Biochemist: The target is a toxin from an uncultured Thermomicrobiales bacterium, possibly just one domain of it, and the binder is a nanobody.

Target sequence: MPVRNRRLILLPEAGRDVQAALHFTRERWGARQRSKYRSLLYDAMRGLIAYPELGPARDDLFPGCRSLPTGQHTVYYRITDAEIVVVRVLHRHQDAGELIRP

Starting nanobody: EVQLVESGGGLVQPGGSLRLSCTASGMKSRRSFWGWYRQAPGNQRELAATIFGRSYTNYADSVKGRFTISRDKNTVYLQMNSLKPEDTAVYYCHLVLLTSGEDVTGYWGQGTQVTVSS

Structure prediction before any mutation:
Amino acid sequence: MPVRNRRLILLPEAGRDVQAALHFTRERWGARQRSKYRSLLYDAMRGLIAYPELGPARDDLFPGCRSLPTGQHTVYYRITDAEIVVVRVLHRHQDAGELIRP
Amino acid sequence: EVQLVESGGGLVQPGGSLRLSCTASGMKSRRSFWGWYRQAPGNQRELAATIFGRSYTNYADSVKGRFTISRDKNTVYLQMNSLKPEDTAVYYCHLVLLTSGEDVTGYWGQGTQVTVSS
């Protein structure tokens, strides 16, 4: 059965976050590990289409923010009627309060 | 056609344990999310636990530390420990297949009753 028909959207900064994470992974562990990690991140984000409220609420960062820990990163996103909007993808040791600004 | 079969429900005393399982038939090995939902009488169905891959798990606050979701091939398990009367519900297995593109396909099991009572 199809789930609710939302689209997955990465804002430009989230796209850059993913590219940086994949570049780091490739340099440290090679192309095979980069490919695996890319699949992990994108599959987790696509899972939000079916489970939009999977990530705990993080309204302290901005109204409607949710976070989904995935591997060594956390996906920060919000939900609209038509979209799952990924705002940032930050390493778990980065300070989200400093890096996610209104 | 993918079909889900749950098992492992039953009657248990408070503090007891149960292990639910859910097996997908007709499923090709594909990227997937698995979840356990539960629905108590008079309440809406709520998400209790999910697993992505082999080890990426998430839990509702109400079950953290007591429930463990795990997966082996096309079977997902929910180990439920320290059970409370509030855990009484029909538990539903949910499978989400990650197909190409943006669409995902979801499947529901028929549910298995868990009753926690003296």

How does this design sit?

Structural biologist: All structures and binding effects here are computed, not measured. Numbering runs sequentially along each chain, without an antibody scheme. The nanobody covers the target helix from L40 to A50 and the following loop. Its F33 and F52 lie against that helix, its R31 forms a salt bridge with target D43, and its Y37, L47, T50 and H94 surround target Y51. CDR3 runs past target R46, I49 and A50.

Biochemist: The first step changes V to Y at position 96 and G to T at position 106, both in CDR3. What happens?

Structural biologist: V96 rests against target A50 and Y51, while G106 has no lasting contact. The pair is predicted to be deleterious, with no reliable pose. Tyrosine may be too bulky there, but the two effects can't be separated.

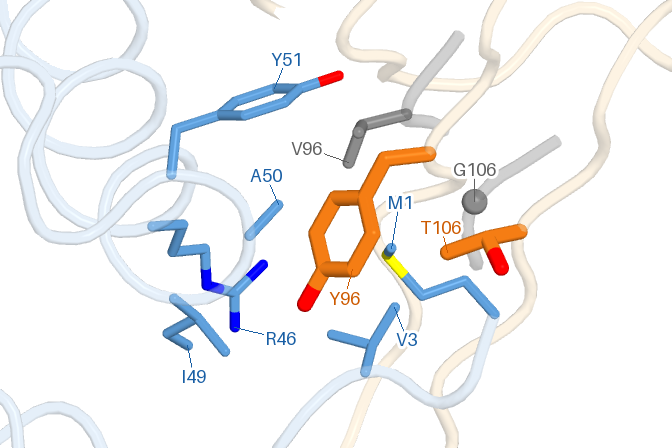
V to Y at position 96 and G to T at position 106 near target A50, Y51 and V3, with old side chains gray, new ones orange and target residues blue. Only one of the repeated predictions is pictured each time, with dashes for its possible hydrogen bonds; the discussion ignores those that don't recur across predictions.

Biochemist: What about E to N at position 102?

Structural biologist: This CDR3 glutamate only grazes target L8 and I49. The mutation is predicted to be deleterious, and the placement becomes uncertain. Such faint contacts don't explain that.

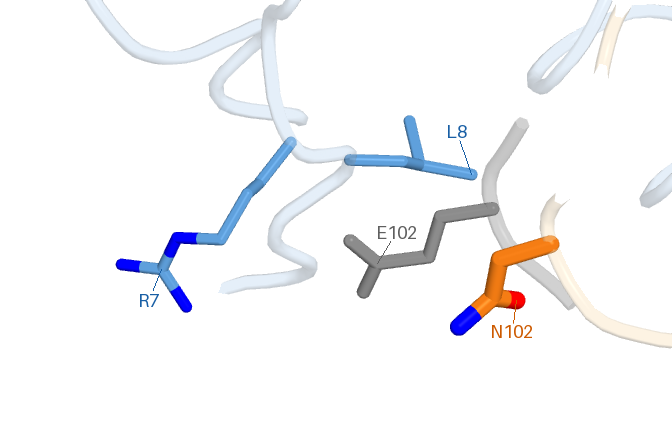
E to N at position 102, laid onto the earlier design's pose, near target R7 and L8.

Biochemist: And V to L at position 96 with L to R at position 98?

Structural biologist: V96 touches target A50 and Y51, and L98, also in CDR3, lies against target D43 and R46. The prediction is deleterious, without a dependable pose. Leucine might crowd its site, or arginine might be repelled by target R46.

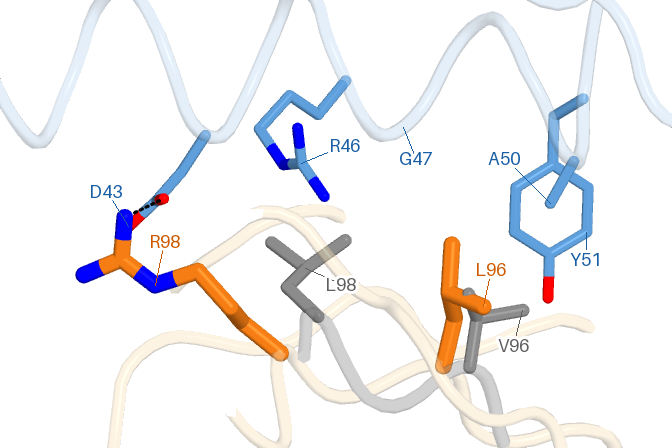
V to L at position 96 and L to R at position 98, with target D43, R46, A50 and Y51.

Biochemist: Next come T to K at position 99 and Y to N at position 107.

Structural biologist: In CDR3, T99 makes a backbone hydrogen bond with target R46, and Y107 has no persistent contact. This step is predicted to be deleterious, leaving the docking unresolved. Lysine beside arginine could be unfavorable, or the tyrosine could help support the loop.

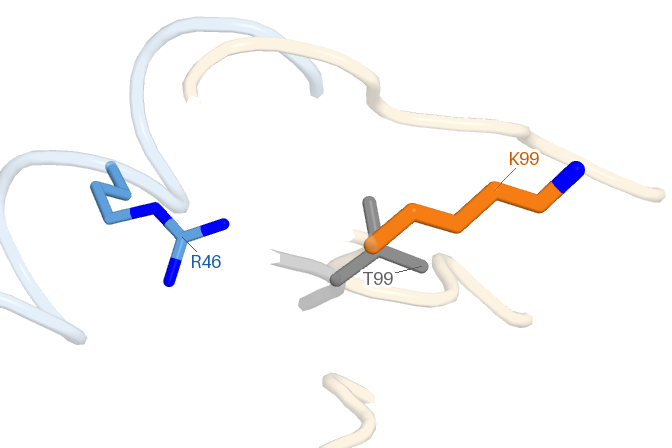
T to K at position 99, beside target R46.

Biochemist: How about V to I at position 104 and G to E at position 106?

Structural biologist: V104, in CDR3, touches target I49, and G106 has no regular partner. Together they are predicted to be beneficial, and this becomes the current lead. I104 reaches target A50 as well as I49, while E106 meets V3 near the target's N-terminus. The wider contact probably helps, though neither mutation can claim it alone.

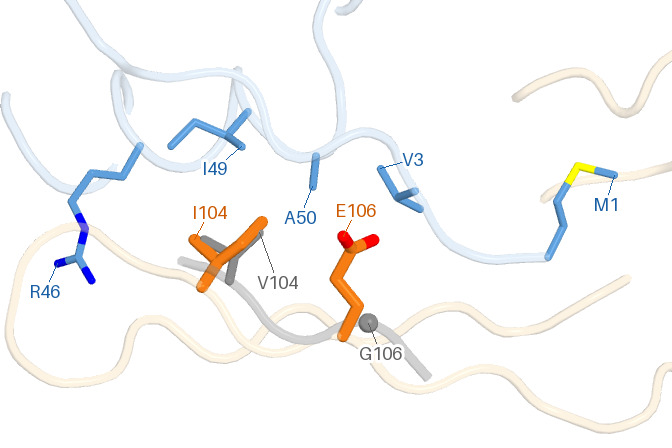
V to I at position 104 and G to E at position 106, with target V3, I49 and A50.

Biochemist: From there, what of T to L at position 50 and T to Y at position 99?

Structural biologist: T50, in CDR2, sits against target Y51 and L54, and T99 has its backbone bond to target R46. The combination is predicted to be deleterious. L50 keeps both neighbors, but Y99 only brushes R46. The nanobody also loses a G35 backbone hydrogen bond to target Y51 and Y56's contact with target L40, so the added bulk may unsettle the fit.

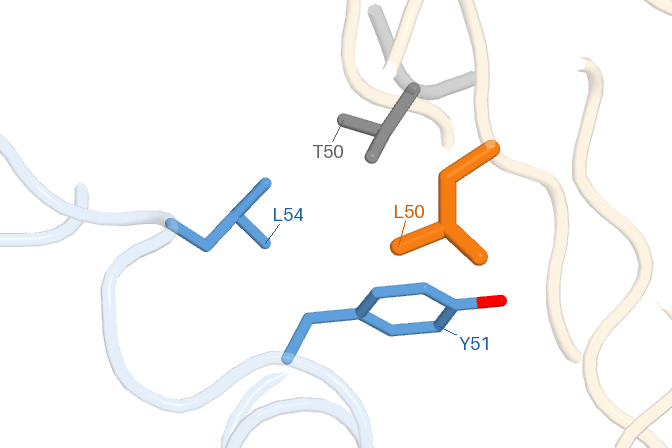
T to L at position 50, with target Y51 and L54.

Biochemist: Then G to N at position 35 and N to M at position 58?

Structural biologist: G35, in CDR1, makes that backbone bond to target Y51, and N58, in CDR2, touches target L54. These are predicted to be strongly deleterious, and no convincing pose emerges. A side chain at 35 may take space that Y51 needs, though methionine could contribute.

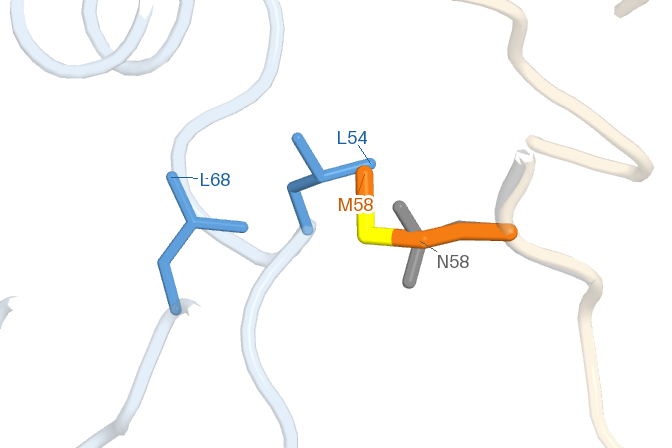
N to M at position 58, laid onto the earlier design's pose, with target L54 and L68.

Biochemist: What do F to Y at position 52 and H to D at position 94 do?

Structural biologist: F52, in CDR2, covers target L40, D43 and A44. H94, in CDR3, both leans on target Y51 and hydrogen-bonds to it. A strongly deleterious effect is predicted, with no settled pose. Burying either a new hydroxyl or a carboxylate could be costly.

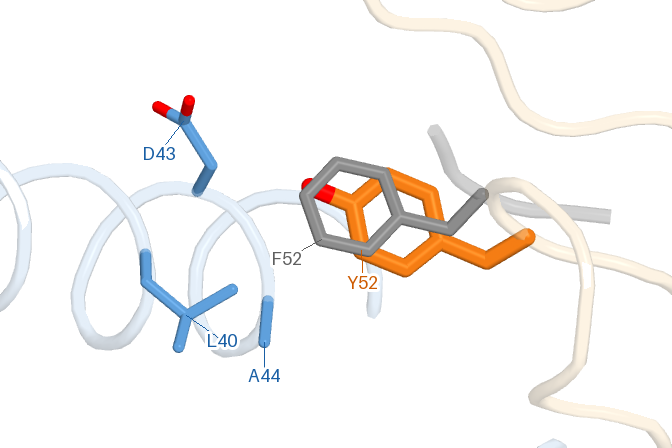
F to Y at position 52, with target L40, D43 and A44.

Biochemist: Now G to N at position 35, T to S at position 99 and G to H at position 101.

Structural biologist: All three use backbone hydrogen bonds, G35 with target Y51 and the others with target R46. The trio is predicted to be strongly deleterious, and the complex can't be placed reliably. Both steps containing N35 fare badly, which casts suspicion on it without isolating it.

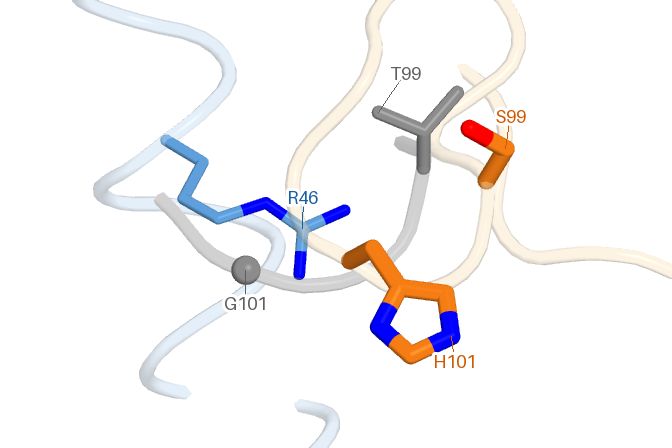
T to S at position 99 and G to H at position 101, beside target R46.

Biochemist: What about E to D at position 106 alone?

Structural biologist: E106 lies against target V3. Shortening it is predicted to be deleterious. Aspartate keeps the charge but hardly reaches V3, suggesting that glutamate's extra methylene matters.

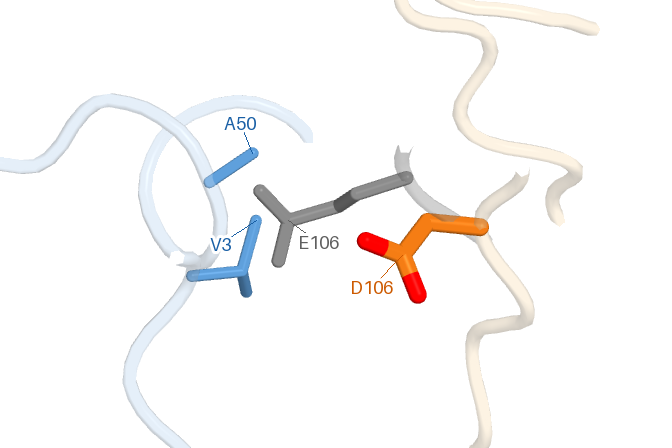
E to D at position 106, with target V3 and A50.

Biochemist: And R to N at position 31, T to Y at position 50 and L to E at position 98?

Structural biologist: R31, in CDR1, pairs with target D43, though near the like charge of target R46. T50 touches target Y51 and L54, and L98 touches target D43 and R46. The set is predicted to be strongly deleterious, with no trustworthy pose. Losing the salt bridge, crowding Y51 or placing an acid beside D43 could each be responsible.

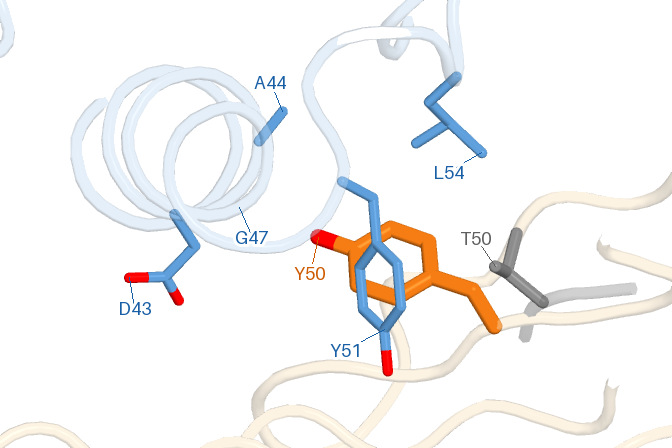
T to Y at position 50, with target G47, Y51 and L54.

Biochemist: How does D to T at position 103 fare?

Structural biologist: In the current lead, this CDR3 residue has a backbone hydrogen bond with target R46. The mutation is predicted to be neutral and isn't kept. Threonine only skims R46, so that bond seems dispensable.

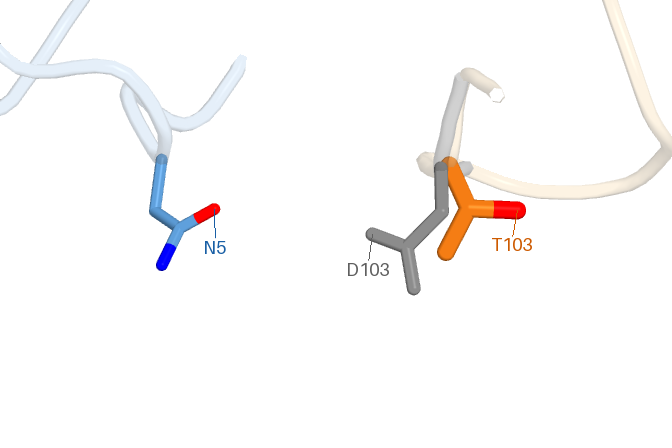
D to T at position 103, near target N5.

Biochemist: What about L to N at position 98 with E to Y at position 106?

Structural biologist: L98 lies against target D43 and R46, and E106 against target V3. The prediction is strongly deleterious, and the pose is undetermined. Asparagine gives up nonpolar surface and tyrosine may fit poorly by V3, so either could be the cause.

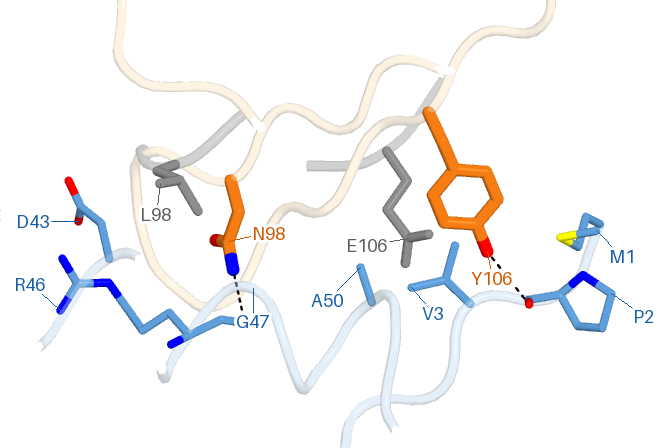
E to Y at position 106 and L to N at position 98, with target V3, D43 and R46.

Biochemist: Next are Y to L at position 56, D to T at position 103 and I to V at position 104.

Structural biologist: Y56, in CDR2, touches target L40, D103 bonds to target R46, and I104 touches target I49 and A50. This step is predicted to be beneficial, and all three enter the current lead. The pose shifts. L56 meets target L40 and A44, T103 grazes target V3, and V104 forms a backbone-to-backbone hydrogen bond with V3. Nanobody F33 trades target A44 and Y51 for R46, while F52 trades target L40 for G47 and Y51. Since T103 alone is neutral, the gain may come from the combined repacking.

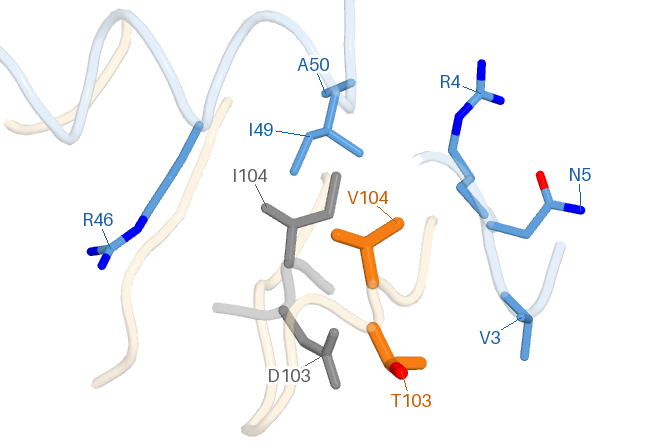
I to V at position 104 and D to T at position 103, with target V3, R46, I49 and A50.

Biochemist: And now T to L at position 50 with V to I at position 104?

Structural biologist: Here T50 touches target Y51, and V104 has the backbone bond with target V3. The pair is predicted to be deleterious. The pose moves again, with L50 against target Y51 and L54, and I104 back on target I49 and A50. Nanobody V96 gains target Y51, but F52 loses it, G35 loses its bond to it, and L56 leaves target L40. Those last two losses echo the earlier L50 step, hinting that leucine is too large at 50.

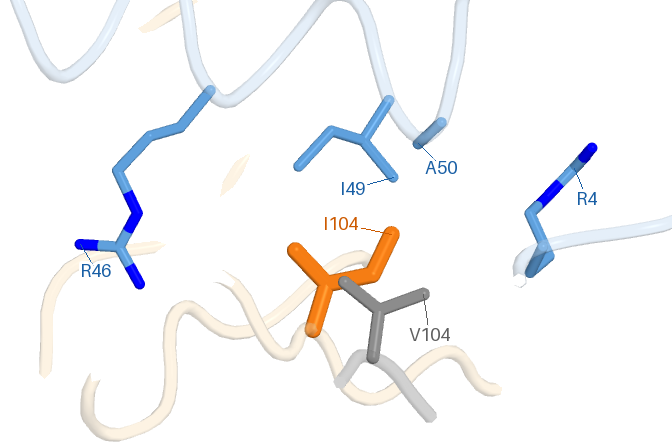
V to I at position 104, with target R46, I49 and A50.

Biochemist: What does T to D at position 105 do?

Structural biologist: T105, in CDR3, only brushes target M1 and P2. Aspartate is predicted to be beneficial and joins the current lead. It has no steady contact itself, but E106 now rests on target V3 and hydrogen-bonds to its backbone, while V104 loses its own bond there. The benefit may be indirect, through a repositioned loop.

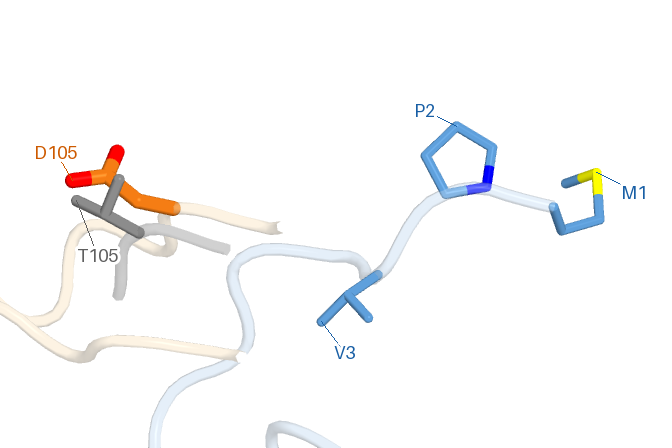
T to D at position 105, with target M1, P2 and V3.

Biochemist: And V to D at position 104?

Structural biologist: V104 now nestles against target V3 and N5. This mutation is predicted to be strongly deleterious, and no credible pose remains. Valine and isoleucine each appear in a lead, so the site probably needs a nonpolar side chain.

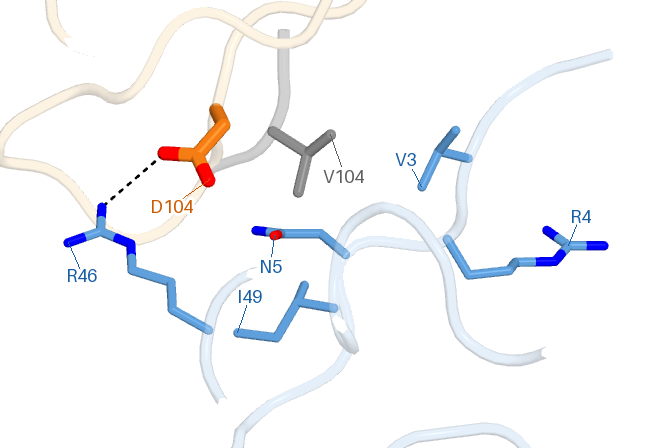
V to D at position 104, with target V3, R4 and N5.

Biochemist: What about N to Y at position 58 with E to G at position 102?

Structural biologist: N58 touches target L54, and E102 now lies against target R7. The two are predicted to be beneficial and are kept. Y58 spans target L54 and L68, and hydrogen-bonds to target T70 and the backbone of P69. G102 only grazes target N5, and nanobody H94 loses a backbone hydrogen bond with target Y51. Tyrosine's reach to the target strand is the likeliest reason, though it isn't tested alone.

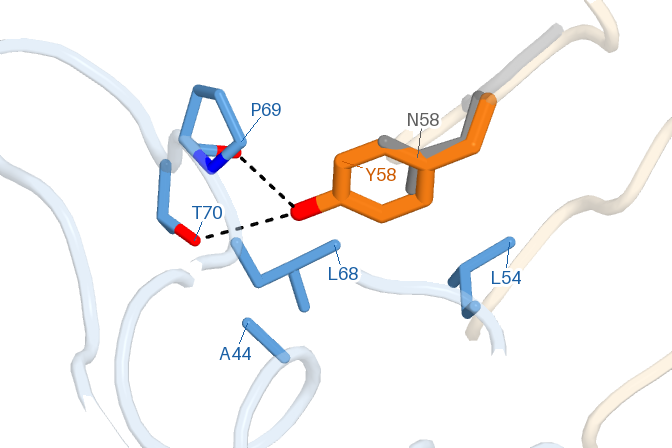
N to Y at position 58, with target L54, L68, P69 and T70.

Biochemist: Which design is best overall?

Structural biologist: That one. It carries L56, Y58, G102, T103, D105 and E106, with valine restored at 104. It is predicted to be far better than the start, with a confidently modelled interface.

Final nanobody: EVQLVESGGGLVQPGGSLRLSCTASGMKSRRSFWGWYRQAPGNQRELAATIFGRSLTYYADSVKGRFTISRDKNTVYLQMNSLKPEDTAVYYCHLVLLTSGGTVDEYWGQGTQVTVSS

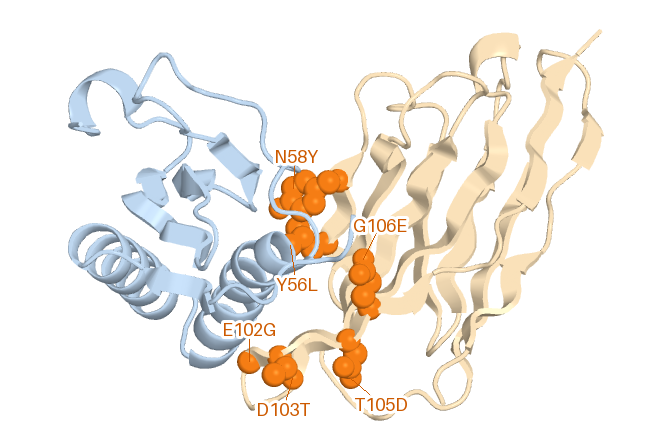
The whole final complex, with the target pale blue, the nanobody pale orange and side chains that differ from the start as orange spheres.

Biochemist: So what does this target want from a binder?

Structural biologist: The predictions favor a close fit around target Y51, provided by nanobody G35, Y37, L47, T50 and H94. Along the target helix they favor nonpolar side chains at binder positions 33, 52, 56, 96 and 98, with R31 facing target D43. Many of these are simply retained or changed only in combination, so their individual importance is uncertain.

At the edges, they favor tyrosine at 58 for its ring and hydroxyl, which reach the target strand. Near the target's N-terminus, they favor valine at 104, aspartate at 105 and glutamate at 106. The clearest things to avoid are aspartate at 104 or 106 and, for unclear reasons, asparagine at 102. More tentatively, the predictions disfavor larger side chains at 35, 50 and 96, and polar or charged ones at 98.